# Fitting a nanobody to the helices of FlgB

How does a nanobody grip a largely helical surface where greasy side chains lie among polar and acidic ones? It must cover the nonpolar groups without crowding them, and leave the polar groups either water or a partner. That was the problem posed by this site on FlgB, a rod protein of the flagellar basal body, here from Paracoccaceae.

The target: MFQSLDILRMAQAYATHAATRQQAIAQNVANADTPGYRARDAVPFSDYWQAVQRGDPDTQAMIRADATPVTMAPDGNTVSLEFEMMRGVEARQQHETALGIYSMTRDLMRAVIGR

The starting nanobody: QVQLVESGGGLVQAGGSLRLSCAASGRILRINAMGWYRQAPGKQRELVAAILSDGVTAYGDFVKGRFTISRGNAKNTVYLQMNSLSVEDTAVYYCAAVAMVRGGGGPGDPYKGNYWGQGTQVTVSS

Co-folded model of the target and the binder:
């Protein structure tokens, strides 16, 4: 009955990770002029997914400052609005990929459960 | 337009191994995910394995460590290594992909699509 649960859990985690990235991107953009602000992103999805599989309840703590900033202003700010736009595209693509996996799988799971 | 072509299916004795491959072609900007589904006679199509563009993999519970999905050296190719096969693994195996593709340059281009292959038969004899 639940033969695809691990794959659906992965797709759900991938969508959640994308949403976390979008939240971080919004904070970066809001702080593009804040002295000393360091742009942040979610940790790599592989790390996030391992935490989800372990049942880690605090997945919000998986947002961290960029290890290798693309730029640094004289005041220490590392936000590049062009780079944040690229991140936004990537995060949206990640989210839509998760929806694609879910859509293709969900129709099959409906039939398995029966009614 | 994306085409998925499966190969490697066939007849194998129980306990044996088989390696399926799937090659994606077309005006592909990016493959975001690829995977394998299967459908046995009289049964519903079920998810076997998936691999994301960053390399993260997941499997159906029935796989129980017997199958491995991997990316090939060739561009846009995935494999399914199937070991310890039993008669319950007899099915048509379908490749699937979530991809960004390029059209003719109009509005909504590039666009995302979900794609299926035509399937390859795997038959496990006892």
């Amino acid at each position: 009955m639940f033969q695809s649960l691990d794959i659906l859990r992965m797709a759900q985690a991938y969508a959640t990770h994308a949403a976390t990235r979008q939240q971080a991107i919004a904070q970066n953009v809001a702080n593009a002029d804040t002295p000393g602000y360091r742009a942040r992103d979610a940790v790599p999805f592989s790390d996030y997914w391992q935490a989800v599989q372990r049942g880690d309840p605090d997945t919000q703590a998986m947002i961290r400052a960029d290890a290798t900033p693309v730029t640094m202003a004289p005041d220490g700010n590392t936000v590049s609005l062009e780079f944040e736009m690229m991140r936004g595209v990537e995060a949206r693509q990640q989210h839509e990929t998760a929806l694609g996996i879910y859509s293709m799988t969900r129709d099959l799971m409906r039939a398995v459960i029966g009614r | 337009q994306v085409q998925l072509v499966e190969s490697g299916g066939g007849l194998v004795q129980a306990g044996g191994s088989l390696r399926l491959s799937c090659a994606a072609s077309g005006r592909i900007l990016r493959i975001n995910a690829m995977g394998w589904y299967r459908q046995a006679p009289g049964k519903q199509r079920e998810l076997v394995a998936a691999i994301l563009s960053d390399g993260v993999t997941a499997y159906g519970d029935f796989v129980k460590g017997r199958f491995t999905i991997s990316r090939g050296n060739a561009k846009n190719t995935v494999y399914l290594q199937m070991n310890s096969l039993s008669v319950e693994d007899t099915a048509v195996y379908y490749c699937a992909a979530v991809a960004m593709v390029r059209g003719g340059g109009g509005p909504g281009d590039p666009y995302k699509g979900n794609y299926w292959g035509q399937g390859t038969q795997v038959t496990v004899s006892s």

Every structure and every effect on binding described here was computed, not measured. Each variant was made from the template, meaning the best design up to that point. Mutations always refer to the nanobody, and numbering runs sequentially along each chain rather than by an antibody scheme.

## 1. A33I

In CDR1, A33 rested against the target's I101. With isoleucine in its place, the variant was predicted to bind far more weakly and was set aside. No reliable complex emerged, but a side chain branching so near the backbone may have been hard to accommodate.

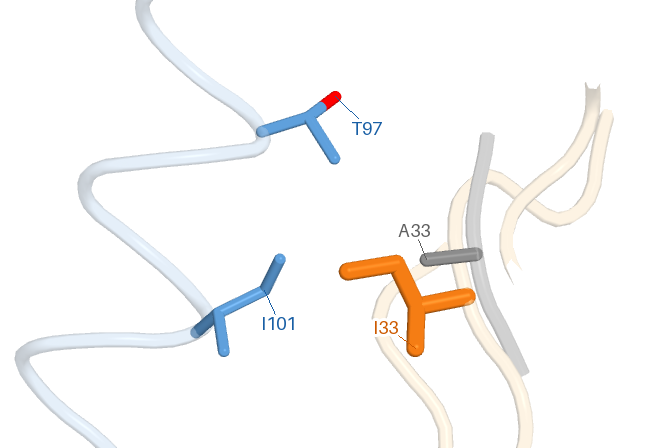
A33I beside target T97 and I101, with the old side chain gray, the new one orange and target residues blue. Each close-up shows one of several predicted models, with close polar atoms joined by dashes; a bond that most other predictions lack is treated as absent in the text.

## 2. R30L and Y115K

R30 in CDR1 only grazed target Q93, as Y115 in CDR3 did target M104. When both were mutated, computed binding went down, and the template stayed. Without a dependable model, neither mutation could be singled out.

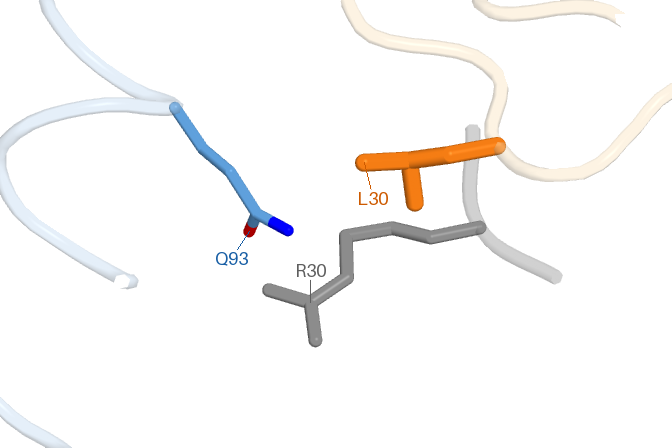
R30L near target Q93.

## 3. A33V and L52V

Valine replaced both A33, next to target I101, and L52 of CDR2, which lay against target M10, Y14 and F45. This was a much poorer predicted binder and was dropped. Its placement was uncertain; branching at 33, lost reach at 52, or both could have been responsible.

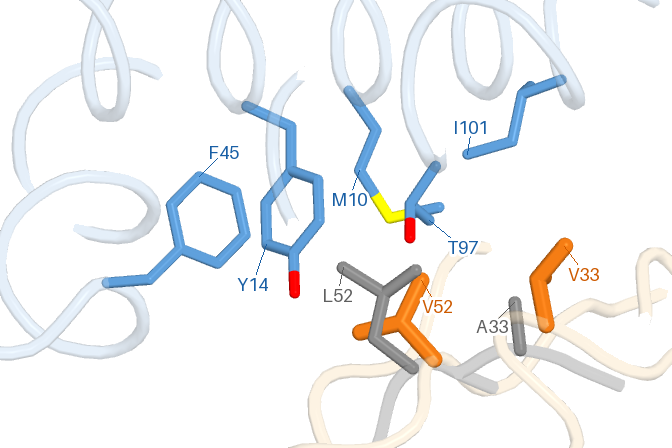
L52V and A33V with target M10, Y14, F45, T97 and I101.

## 4. V98I

V98 in CDR3 sat over target G100, and isoleucine lengthened it by one carbon. The variant was predicted to bind more tightly and became the template. I98 reached target I101 and M104 as well as G100, although the binder's A33 lost target I101 and its L47 lost target S4. Glycine leaves a hollow on a helix, which the longer side chain probably filled better.

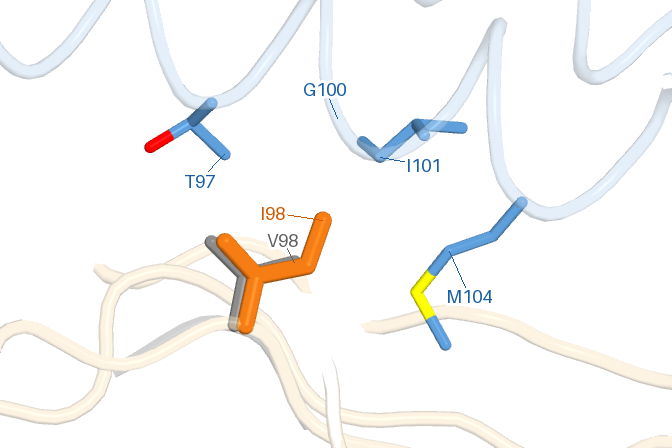
V98I with target T97, G100, I101 and M104.

## 5. N114Q

Further along CDR3, N114 leaned on target M104. Extending it to glutamine was predicted to be neutral, so asparagine remained. Q114 met the same methionine, apparently gaining nothing from its length.

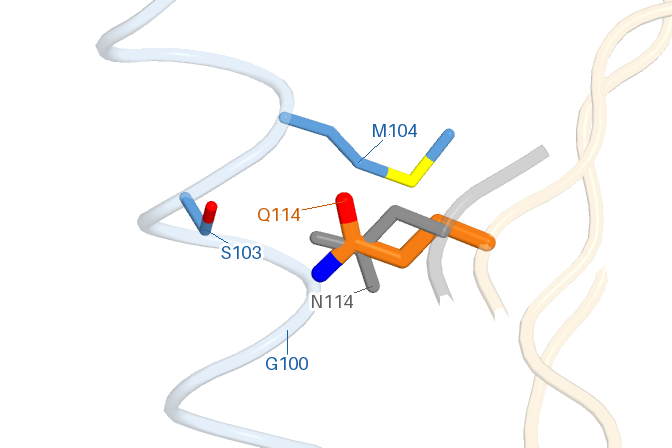
N114Q beside target G100, S103 and M104.

## 6. A33L

A33, now just brushing target T97, was changed to leucine. Computed binding held about level, and the mutation was not kept. L33 contacted target I101, while the binder's M100 picked up target Q93. Size alone therefore seemed not to explain A33I: leucine branches farther from the backbone, though the template had also changed at 98.

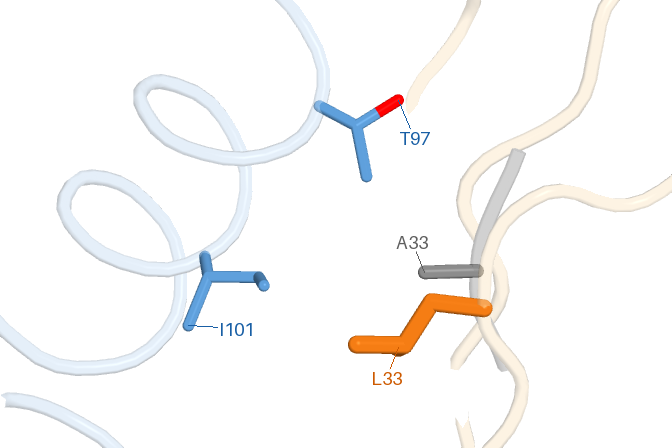
A33L with target T97 and I101.

## 7. A58Y and K112P

These mutations replaced A58 of CDR2, against target I7 and M10, and K112 of CDR3, against target E96. The predicted effect was negative, leaving the template unchanged.

The nanobody shifted, with Y58 on target D6 and I7 and P112 still on E96. Binder Y111 also met E96, and N114 hydrogen-bonded to target S103. However, binder V56 lost target W49, and binder D61 approached the similarly charged target D6. Those costs may have outweighed the gains, but could not be assigned to either mutation alone.

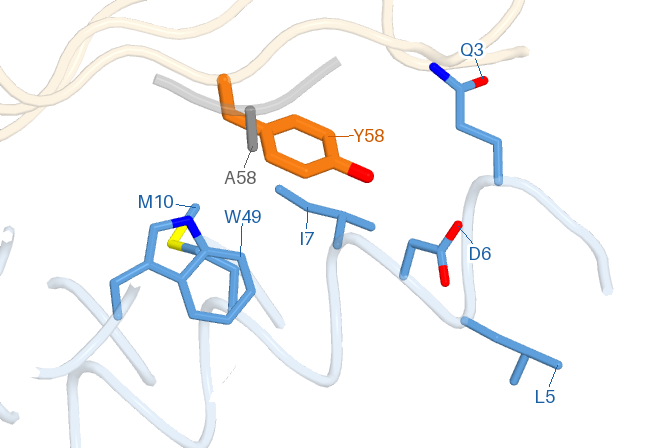
A58Y among target Q3, L5, D6, I7, M10 and W49.

## 8. V56Y

V56 in CDR2 nestled against target F45, S46 and W49. With tyrosine there, computed binding went down sharply, so valine stayed. The complex could not be modelled with confidence; the ring was plausibly too large for the space.

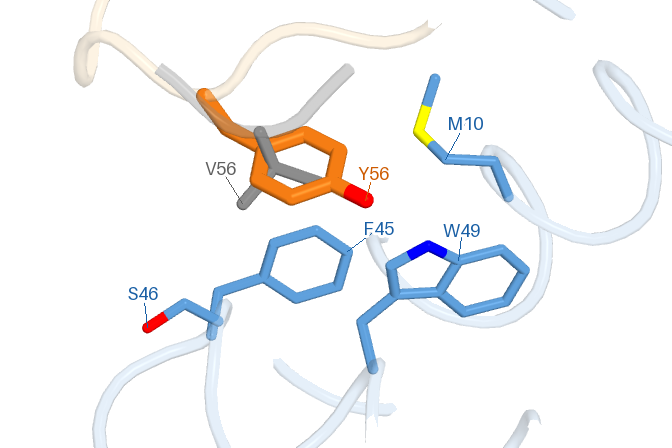
V56Y with target M10, F45, S46 and W49.

## 9. S53V and D54E

The CDR2 neighbours S53 and D54 both skimmed target Y14, and D54 also skimmed F45. Mutating them together gave a better predicted binder and a new template. V53 remained peripheral, whereas E54 lay against Y14 and hydrogen-bonded to it. Glutamate's extra methylene may have supplied the reach, although the two mutations were never tested apart.

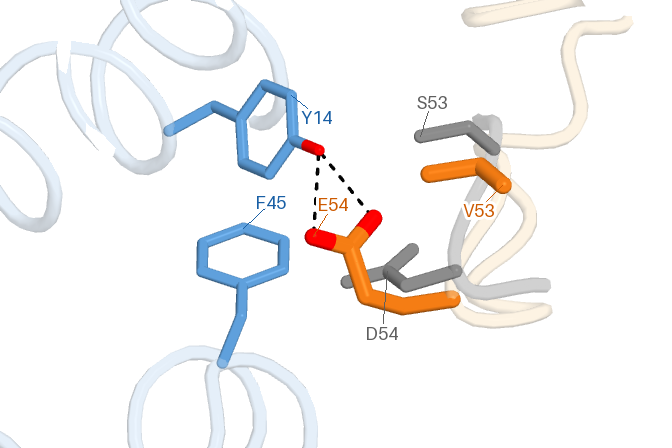
D54E and S53V near target Y14 and F45.

## 10. T57A

T57, also in CDR2, made only glancing contact with target M10 and W49. Trimming it to alanine was predicted to be beneficial, and the mutation joined the template. A57 was just as marginal. Elsewhere, binder L47 exchanged target L8 for L108, and binder I98 lost a contact with target T97. These changes offered no clear explanation for the gain.

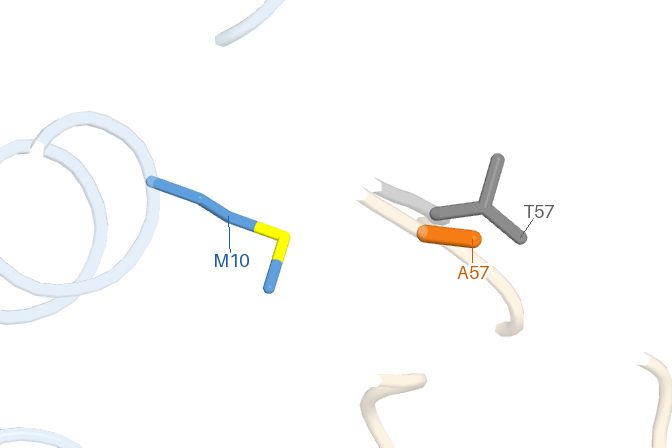
T57A beside target M10.

## 11. L52Y

L52, still against target M10, Y14 and F45, was mutated to tyrosine. The predicted effect was strongly negative, and leucine was retained. Y52 kept M10 and Y14, reached target I101 and hydrogen-bonded to the backbone of target A11, but gave up F45. Binder D61 and I98 gained target Q3 and T97 respectively, while binder L47 and A58 lost target L108 and D6. The new hydrogen bond apparently could not repay the disturbed packing.

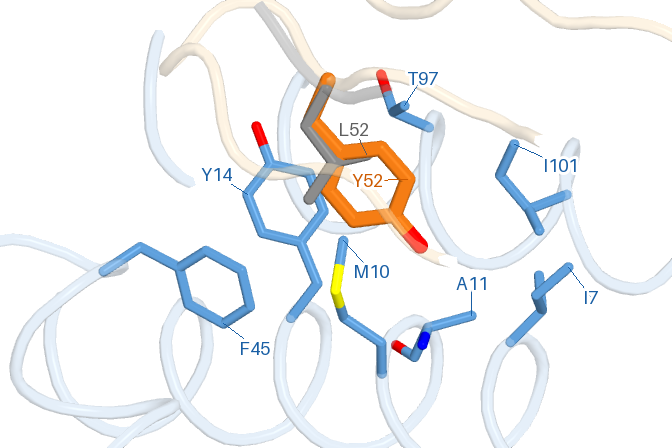
L52Y among target I7, M10, A11, Y14, F45, T97 and I101.

## 12. V56L

V56 now touched target M10 along with F45, S46 and W49. Leucine added a single carbon, and the variant was predicted to bind much more weakly, so it was discarded. L56 kept all those partners except M10. Binder Y37 gained a hydrogen bond to target T105, but L47 and A58 again lost target L108 and D6. As with tyrosine, a longer side chain probably fitted poorly here.

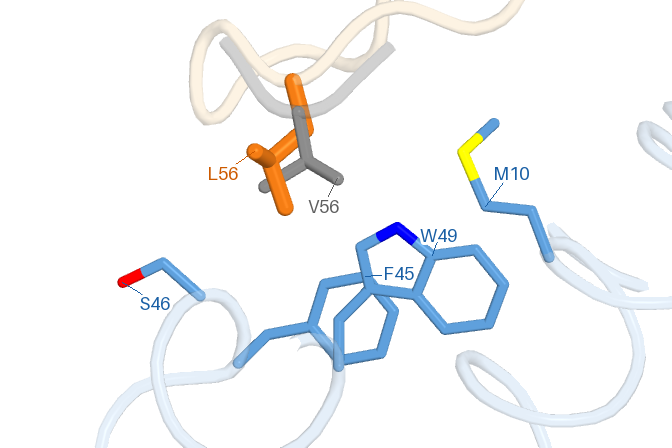
V56L with target M10, F45, S46 and W49.

## 13. K112E and Y115F

In CDR3, K112 lay along target E96, and Y115 scarcely reached target M104. Reversing the charge of one and removing the hydroxyl of the other left computed binding about the same, and neither mutation was adopted. E112 stayed against E96 despite their like charges, and F115 remained at the margin. This suggested that charge pairing there contributed little.

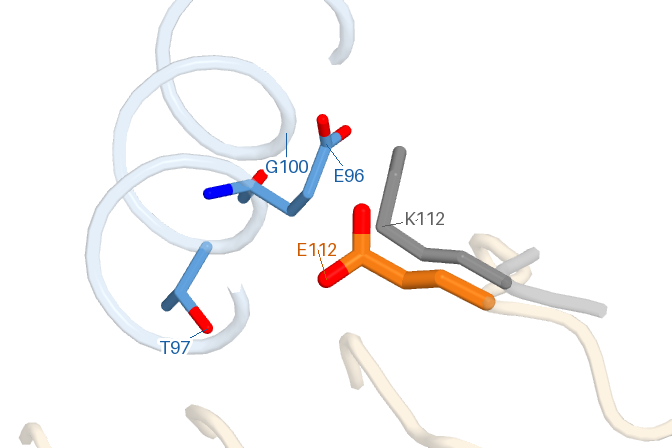
K112E near target E96, T97 and G100.

## 14. L52W

Tryptophan was placed where L52 met target M10, Y14 and F45. It was predicted to be severely deleterious, and the template stood. No trustworthy arrangement was found, but together with L52Y the result suggested that large rings did not suit this space.

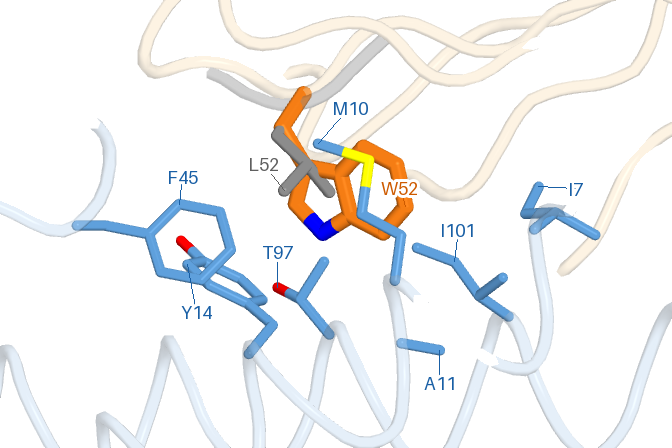
L52W among target I7, M10, A11, Y14, F45, T97 and I101.

## 15. I98L

I98, spanning target G100, I101 and M104, was exchanged for its isomer leucine. The predicted effect was negligible, so isoleucine stayed. L98 covered the same residues, implying that nonpolar reach mattered more here than branching.

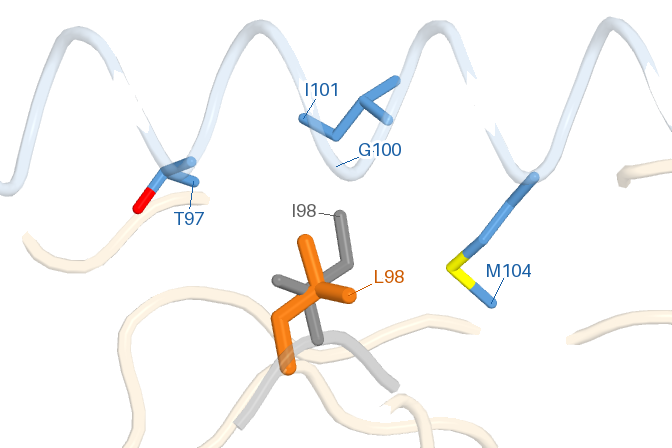
I98L with target T97, G100, I101 and M104.

## The final design and its lessons

The best design carried S53V, D54E, T57A and V98I. It was a far better predicted binder than the starting nanobody, with an interface modelled at moderate confidence.

Its sequence: QVQLVESGGGLVQAGGSLRLSCAASGRILRINAMGWYRQAPGKQRELVAAILVEGVAAYGDFVKGRFTISRGNAKNTVYLQMNSLSVEDTAVYYCAAIAMVRGGGGPGDPYKGNYWGQGTQVTVSS

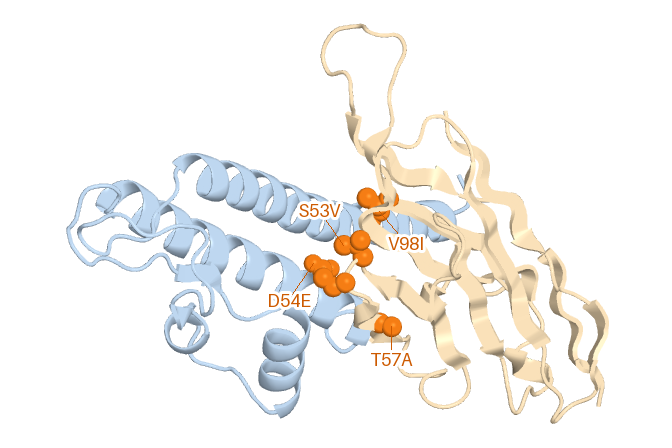
The final complex, with FlgB pale blue, the nanobody pale orange and the mutated side chains as orange spheres.

What did this target want? The predictions favored a closely fitted, mostly nonpolar surface. In CDR2, that meant leucine at 52 against target M10, Y14 and F45, and compact valine at 56 beside target F45 and W49. In CDR3, it meant isoleucine or leucine at 98, across target G100, I101 and M104. The framework's Y37, R45, L47 and W116 gathered around target L108, though they were never varied. At the rim, the predictions favored alanine at 57 and, in company with V53, a glutamate at 54 that hydrogen-bonded to target Y14.

They argued against large aromatics at 52, longer side chains at 56 and, at least in the starting design, isoleucine at 33. The pairs A33V with L52V, R30L with Y115K, and A58Y with K112P were also disfavored. Modest extensions toward uncovered target surface fared better in the predictions than added bulk where the packing was already close.